Side-chain changes in a minibinder against Corynebacterium PhoU

The target is PhoU, the phosphate-specific transport system accessory protein from Corynebacterium. The site is a mostly helical surface where nonpolar side chains lie beside acidic and basic ones.

Target sequence: MRTAYREHLDSFSHDLIIMCDIVHNTLRLASEALIDSELHAAEEAMSLREELDEVRNRCEERAVLLLALENPMAKDLRQVVSSIYIVEDLHRMGRLAQHVASAARRRHPENVVPAEYIGYFEELARLNDDMIRMLREILVTPDPDTALRMASEDDAVDDINHYLLSILTNREWEASVREAVETAQMTRYYERFADHCVSVAGRIIYLSTGLAPEAYMAKLSEEERDKEFESRMAELERQFRR

Starting sequence of the 71-residue minibinder: GLRAILRPMLDEFLAFMQRLMEQRREAKESGLVTDDQAGAADDANDRVFHAMLFPIDVGFDAFIVEEEAAQ

Folding the sequences together gives this model.
């Protein structure tokens, strides 16, 4: 258990750090593309997809092989399952950043979001950049205090997301329907990115320290909020598509 | 016991992972899956991941506590 568990965790820790760096670079480039209308940044962010996929595939193939060929104790099984979850979650984060870059590329030279709201996305980008840097720290050395700071920044992201969505639903919108839908989508991508940061960090802290699974219960609640958001977006699109 | 309950959930998770990895390989080989279609599939699979993981984790907590107490 201990030797096999440690070797497995070390192998995945290395690949998880590589994935985290790829995701961080993708986020930074996507944010530059969105906020500063930089086409080259969008193209570079999109080019990272193959590297992201390769690391994920490598990690998952190893994990599945270990589950099939190894007969580890329950703790070892839990770690391998958790490693698959973390890999998939990091991959989702990279894909979320690429959705931002893709939108910026499609709209270039026009802005995706109206100039009036760029400042909010500067803050969302800064908060998410801080959170993924904290996540990298936690991947290297699990630290509950760092996870608490991350949760505080996630609250700020949630507040900005809630405010922007309320503006889109409670104001006469002066820009196009396309701009309204895409602004809401960009807000949602950053919010989901932050949620995944918190989820991964909480899992690492839980596995290393045994702290209670409250993060998982909060995650299920966020899934319900995700469904509500998707329902609202579908209704908005239906109203404007007439 | 818990081991009897936990094992089927782990088998289901492993089967899901194997199907997912095969699905990704087939989509790549076909060259016909768009980025939007791949993204939609990723979003759906993310929801399944979270739904499967939570009860497995709760089961692991109970199972590991029993295993440690027995030793």
């Amino acid at each position: 258990m201990r030797t096999a568990y440690r070797e497995h965790l070390d192998s995945f820790s290395h690949d998880l750090i590589i994935m985290c760096d790829i995701v961080h670079n993708t986020l930074r480039l996507a944010s530059e593309a969105l906020i500063d209308s930089e086409l080259h940044a969008a193209e570079e962010a999109m080019s990272l997809r193959e590297e992201l996929d390769e690391v994920r595939n490598r990690c998952e193939e190893r994990a599945v092989l270990l589950l099939a060929l190894e007969n580890p104790m329950a703790k070892d099984l839990r770690q391998v399952v958790s490693s698959i979850y973390i890999v998939e979650d990091l991959h989702r984060m990279g894909r979320l950043a690429q959705h931002v870059a893709s939108a910026a590329r499609r709209r270039h030279p026009e802005n995706v979001v109206p100039a009036e709201y760029i400042g909010y996305f500067e803050e969302l980008a800064r908060l998410n950049d801080d959170m993924i840097r904290m996540l990298r720290e936690i991947l290297v050395t699990p630290d509950p205090d760092t996870a608490l700071r991350m949760a505080s920044e996630d609250d700020a992201v949630d507040d900005i997301n809630h405010y922007l969505l309320s503006i889109l639903t409670n104001r006469e919108w002066e820009a196009s329907v396309r701009e309204a839908v895409e602004t809401a989508q960009m807000t949602r991508y950053y919010e989901r990115f932050a949620d995944h940061c918190v989820s991964v960090a909480g899992r690492i802290i839980y596995l290393s320290t045994g702290l209670a699974p409250e993060a998982y219960m909060a995650k299920l609640s966020e899934e319900e909020r995700d469904k509500e958001f998707e329902s609202r977006m579908a209704e908005l699109e239906r109203q404007f598509r007439r | 016991g818990l081991r009897a309950i936990l094992r089927p959930m782990l088998d289901e998770f492993l089967a899901f992972m194997q199907r997912l990895m095969e699905q990704r390989r087939e989509a790549k080989e076909s060259g016909l899956v768009t980025d939007d279609q791949a993204g939609a599939a990723d979003d759906a699979n993310d929801r399944v991941f979270h739904a499967m993981l939570f009860p497995i984790d709760v089961g692991f907590d109970a199972f590991i506590v029993e295993e440690e107490a027995a030793q």

All structures and outcomes here are computed rather than measured, so every effect on binding is a prediction. Each trial alters the parent, meaning the best design so far, and is compared with it.

In trial 1, introducing glutamate in place of Met17 in binder helix 1 greatly lowers predicted affinity. The methionine rests against target Glu60 and Ile84. The variant cannot be placed reliably, but a carboxylate would plausibly suit neither the acid nor the hydrocarbon.

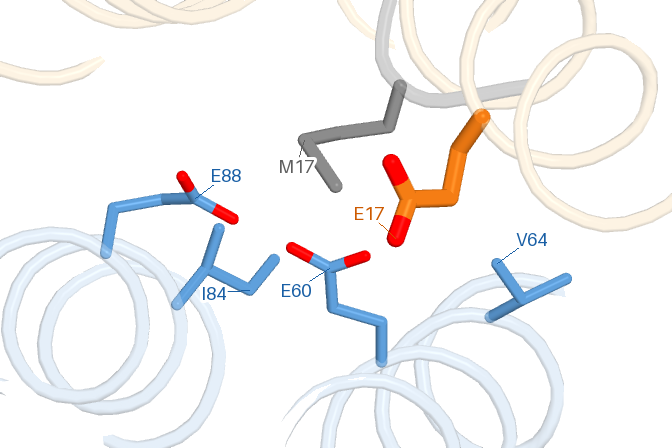
Glutamate in place of binder Met17, with the old side chain gray, the new one orange, and target Glu60, Val64, Ile84 and Glu88 blue. In every panel, a dashed line is a polar contact in that particular model; some don't hold up in repeat predictions, and the text doesn't count them.

In trial 2, scoring tyrosine in place of Phe13 in helix 1 suggests poorer binding. The phenylalanine lies against target Val81 and Ile84, where a hydroxyl may be costly to bury, although the variant's bound arrangement is uncertain.

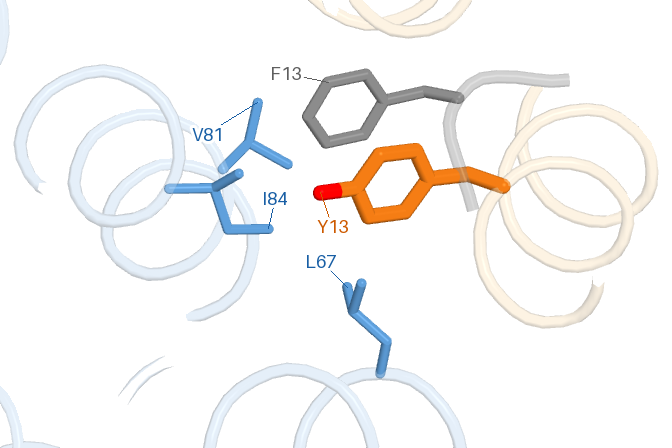
Tyrosine in place of binder Phe13, with target Leu67, Val81 and Ile84.

The trial 3 variant, with aspartate in place of Gly39 in helix 2, is expected to bind far more tightly than the parent. Glycine only grazes target Arg95, whereas aspartate forms a salt bridge with it and a hydrogen bond with target His99. These interactions probably explain the gain, though neighboring salt bridges also rearrange. This variant becomes the parent.

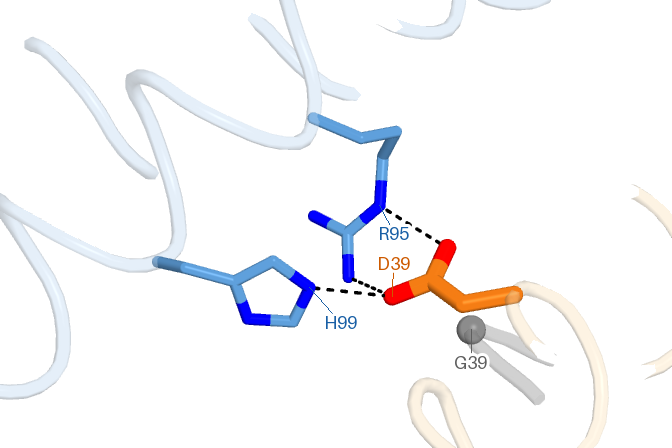
Aspartate in place of binder Gly39, with target Arg95 and His99.

In trial 4, the modeled complex suggests that tyrosine in place of Leu53 with glutamate in place of Phe60, both in helix 2, greatly loosens binding. Tyrosine keeps contact with target Tyr85, but glutamate gives up the phenylalanine's packing against target Ala74, Leu77, Arg78 and Val81, and the binder shifts. That loss is a likely cause, though this trial cannot separate the changes.

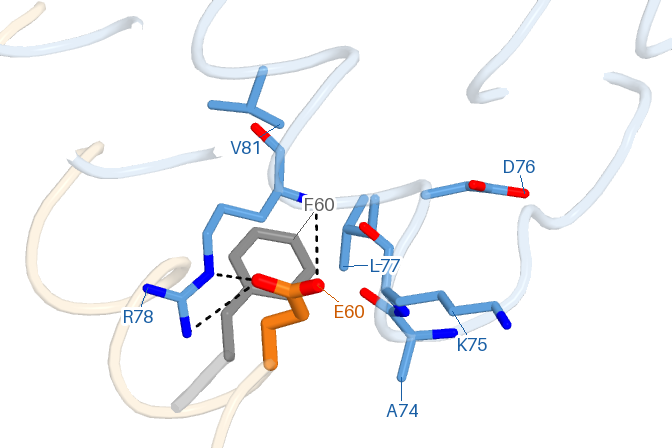
Glutamate in place of binder Phe60, with target Ala74, Lys75, Asp76, Leu77, Arg78 and Val81.

In trial 5, introducing isoleucine in place of Leu14 in helix 1 keeps predicted affinity about the same. Contact with target Val64 disappears, but the equally nonpolar isomer still meets Leu67 and Ala68, which may suffice. The parent is retained.

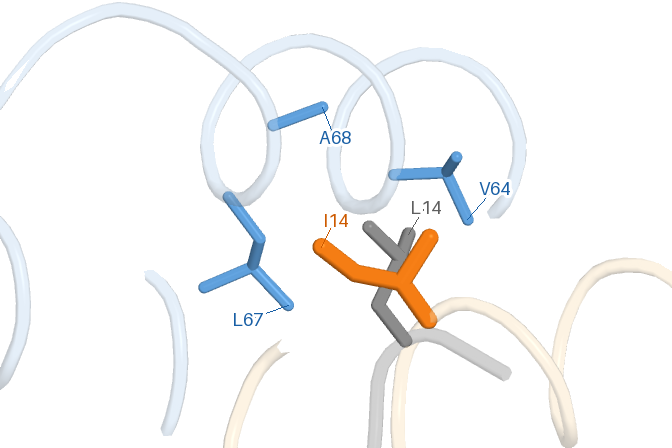
Isoleucine in place of binder Leu14, with target Val64, Leu67 and Ala68.

In trial 6, scoring glutamate in place of both Asp35 and Asp39 in helix 2 suggests much poorer binding. Position 35 loses its salt bridge to target Arg49. Position 39 still pairs with target Arg95 but touches His99 without a hydrogen bond. Since charge is conserved, the extra length probably fits badly at one or both positions.

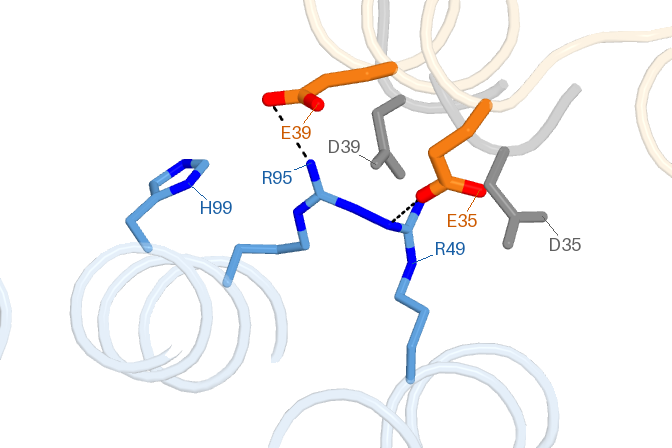
Glutamate in place of binder Asp35 and Asp39, with target Arg49, Arg95 and His99 and the old binder overlaid on the new pose.

The trial 7 variant, with methionine in place of Phe49 in helix 2, is expected to bind about as well as the parent. Methionine stays against target Glu88 but lacks the ring's contact with Ile84, apparently at little cost. The parent stays as it is.

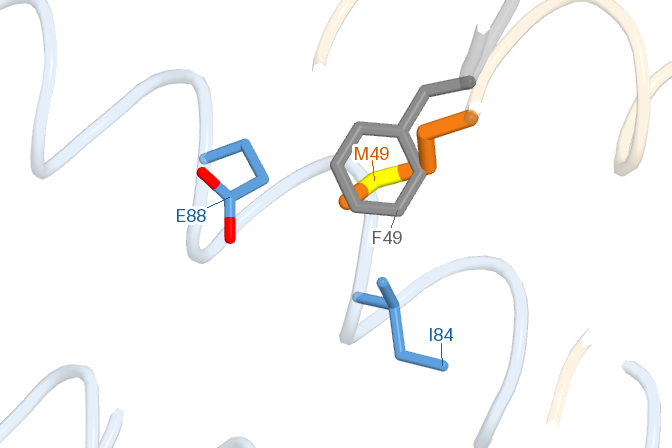
Methionine in place of binder Phe49, with target Ile84 and Glu88.

In trial 8, the modeled complex suggests that aspartate in place of Phe60 loosens binding. The ring covers target Ala74, Leu77, Arg78 and Val81, while the short acid scarcely reaches Arg78. This patch seems to need nonpolar packing despite the arginine's positive charge.

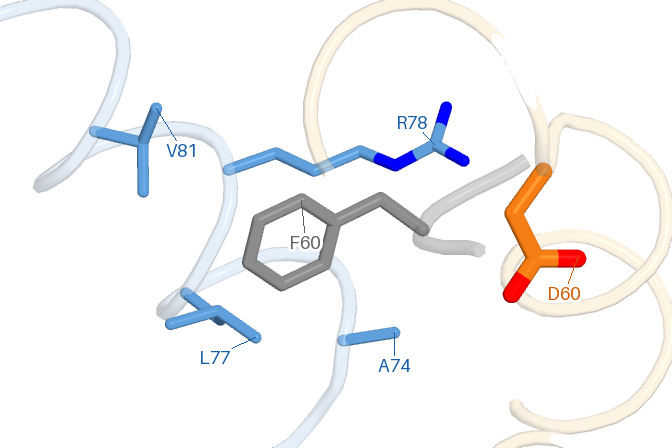
Aspartate in place of binder Phe60, with target Ala74, Leu77, Arg78 and Val81.

In trial 9, introducing isoleucine in place of Phe60 raises predicted affinity. Isoleucine leaves target Ala74 but holds Leu77, Arg78 and Val81. Elsewhere, among other gains and losses, binder Arg7 adds a hydrogen bond to the backbone of target Leu69. A smaller nonpolar group may let the helices settle more favorably. The change is carried forward.

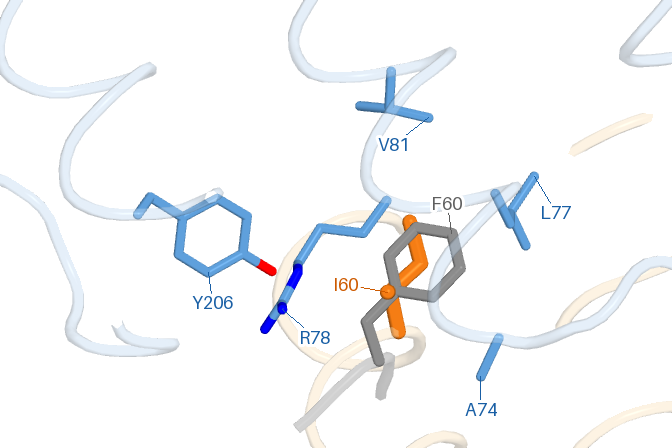
Isoleucine in place of binder Phe60, with target Ala74, Leu77, Arg78, Val81 and Tyr206.

In trial 10, scoring tyrosine in place of Met21 in helix 1 suggests poorer binding. Methionine lies along target Glu60 and Glu61, but tyrosine meets only Glu61, and binder Gln18 parts from target Val64. The rigid ring may follow this surface less well than a flexible chain.

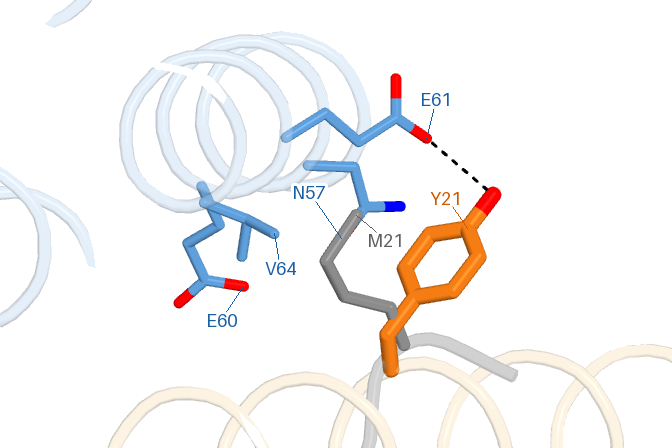
Tyrosine in place of binder Met21, with target Asn57, Glu60, Glu61 and Val64.

The trial 11 variant, with tyrosine in place of Phe49, is predicted to bind about as well as the parent. The ring still meets target Ile84 and Glu88, and its hydroxyl adds a hydrogen bond to Glu60, perhaps only repaying the cost of shedding water. The change is not kept.

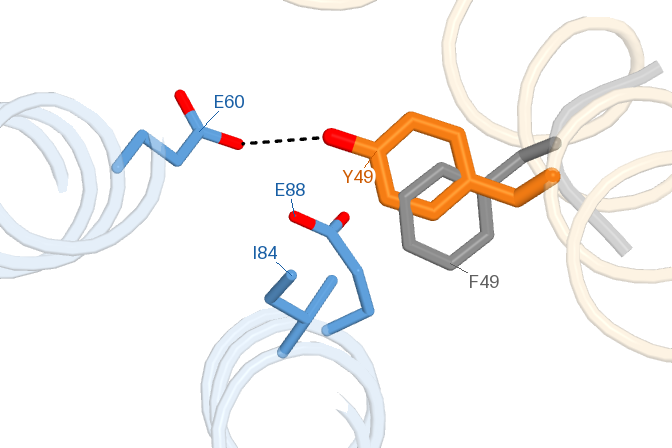
Tyrosine in place of binder Phe49, with target Glu60, Ile84 and Glu88.

In trial 12, the modeled complex suggests that asparagine in place of Phe13 greatly loosens binding. In this parent the ring sits against target Leu67 and Ile84. Asparagine merely brushes Leu67, and binder Leu14 loses contact with that residue. A small polar group probably leaves this hydrophobic patch poorly covered.

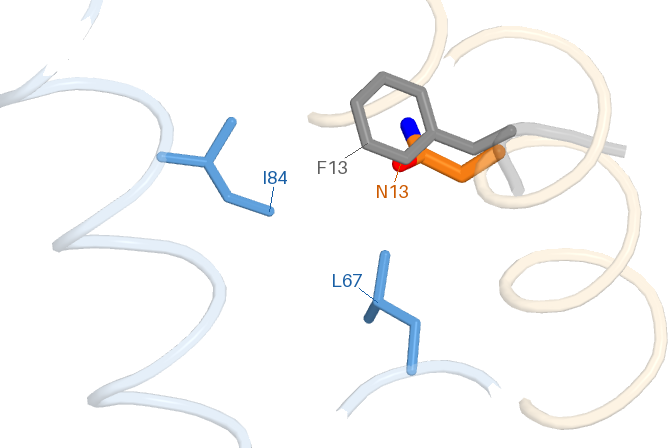
Asparagine in place of binder Phe13, with target Leu67 and Ile84.

In trial 13, introducing methionine in place of Phe49, now in the Ile60 parent, raises predicted affinity. Methionine again keeps target Glu88 and loses Ile84, while binder Arg24 regains a salt bridge to target Glu88 and binder Asp39 regains its hydrogen bond to target His99. Both were lost when Ile60 came in, which may explain why a previously neutral change now helps. This variant becomes the parent.

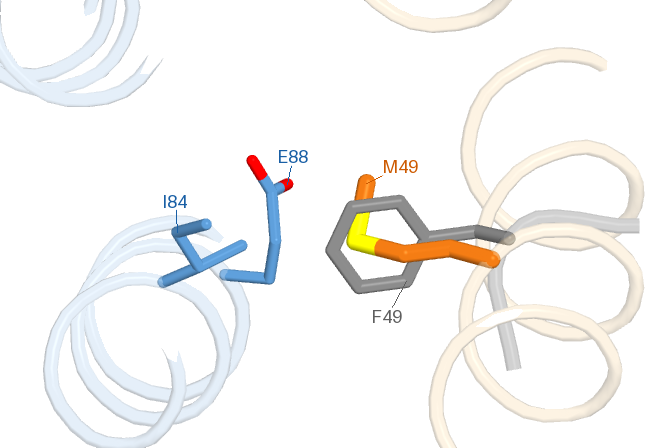
Methionine in place of binder Phe49, with target Ile84 and Glu88.

In trial 14, scoring isoleucine in place of Phe13 together with phenylalanine in place of Leu53 suggests poorer binding. The new ring at 53 keeps target Tyr85 and adds Val81 and Ile84, but the isoleucine loses target Ile84 and hardly reaches Leu67. Added bulk on helix 2 may not replace the ring on helix 1, although neither change is tested alone.

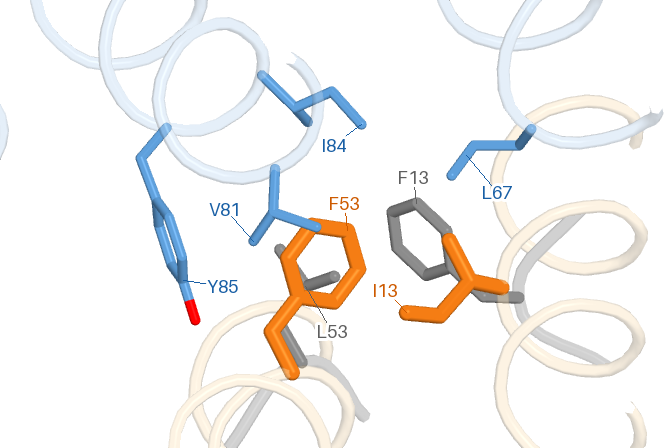
Isoleucine in place of binder Phe13 and phenylalanine in place of Leu53, with target Leu67, Val81, Ile84 and Tyr85.

The trial 15 variant, with serine in place of Asp42 in helix 2, is expected to bind less tightly than the parent. Aspartate forms a salt bridge with target Arg56, whereas neutral serine finds no lasting partner. Other bridges also lapse, including that from binder Arg24 to target Glu88, so lost charge pairing is the likely cause.

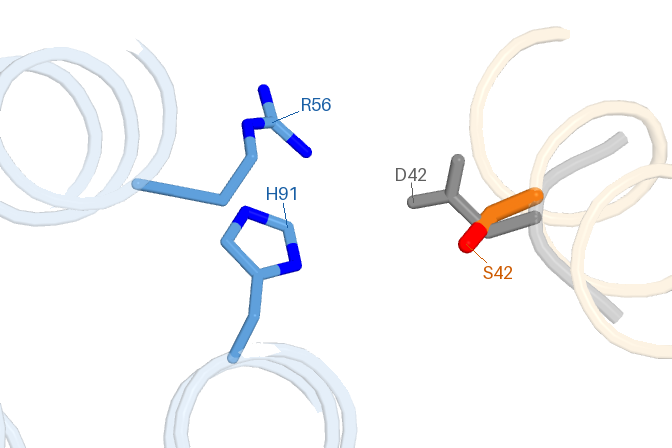
Serine in place of binder Asp42, with target Arg56 and His91.

In trial 16, the modeled complex suggests that isoleucine in place of Leu14 with leucine in place of Phe63 tightens binding. Position 14 again keeps target Leu67 and Ala68 without Val64, and position 63, in helix 2, still touches target Ala74. These contacts do not explain the gain, but binder Ile64 now packs against target Lys75 and binder Glu68 forms a salt bridge with it, which may help. Neither change is isolated in this parent, and both are carried forward.

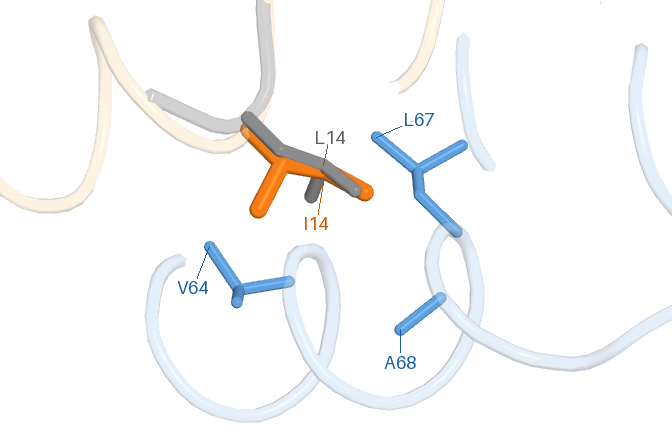
Isoleucine in place of binder Leu14, with target Val64, Leu67 and Ala68.

In trial 17, introducing methionine in place of Asp57 in helix 2 leaves predicted affinity about the same. A hydrogen bond to target Tyr85 and a salt bridge to Arg203 give way to packing against target Val81 and Tyr206, seemingly an even trade. The parent keeps its aspartate.

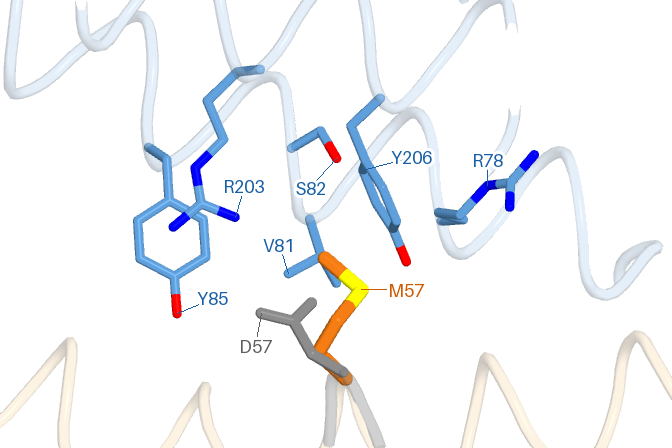
Methionine in place of binder Asp57, with target Arg78, Val81, Ser82, Tyr85, Arg203 and Tyr206.

The best design of the series is the trial 16 variant, which differs from the start by Ile14, Asp39, Met49, Ile60 and Leu63. Its interface is modeled with confidence, and it is predicted to bind far better than the starting design.

Final sequence: GLRAILRPMLDEFIAFMQRLMEQRREAKESGLVTDDQADAADDANDRVMHAMLFPIDVGIDALIVEEEAAQ

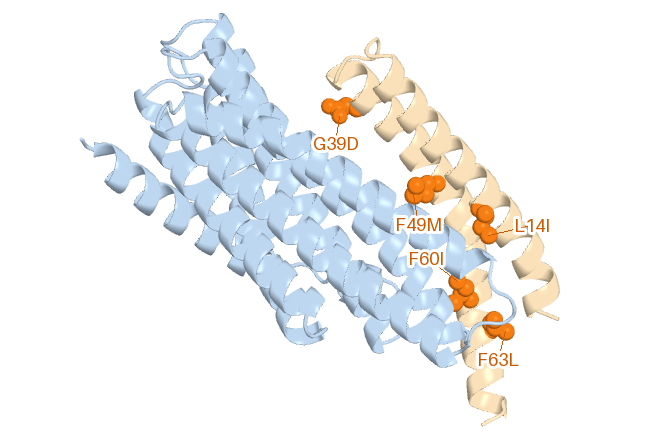
The whole final complex, with the target pale blue, the binder pale orange and side chains that differ from the start as orange spheres.

The predictions favor a binder that covers the target's hydrophobic surface with well-fitted nonpolar groups. They prefer phenylalanine at binder position 13, against target Leu67 and Ile84, and isoleucine at 60, against target Leu77, Arg78 and Val81. Flexible methionines suit binder positions 17, 21 and 49, along the target's glutamate side chains, although the advantage at 49 depends on the parent. Binder Ile14 and Leu63 are favored together, and position 57 accepts either aspartate or methionine.

Against the target's basic surface, the predictions favor short acids, most clearly aspartate at binder position 39 facing target Arg95 and His99, along with aspartates at 42 and 35 facing target Arg56 and Arg49. They disfavor acids at binder positions 17 and 60, asparagine or tyrosine at 13, tyrosine at 21, serine at 42, and lengthening the acids at 35 and 39 together.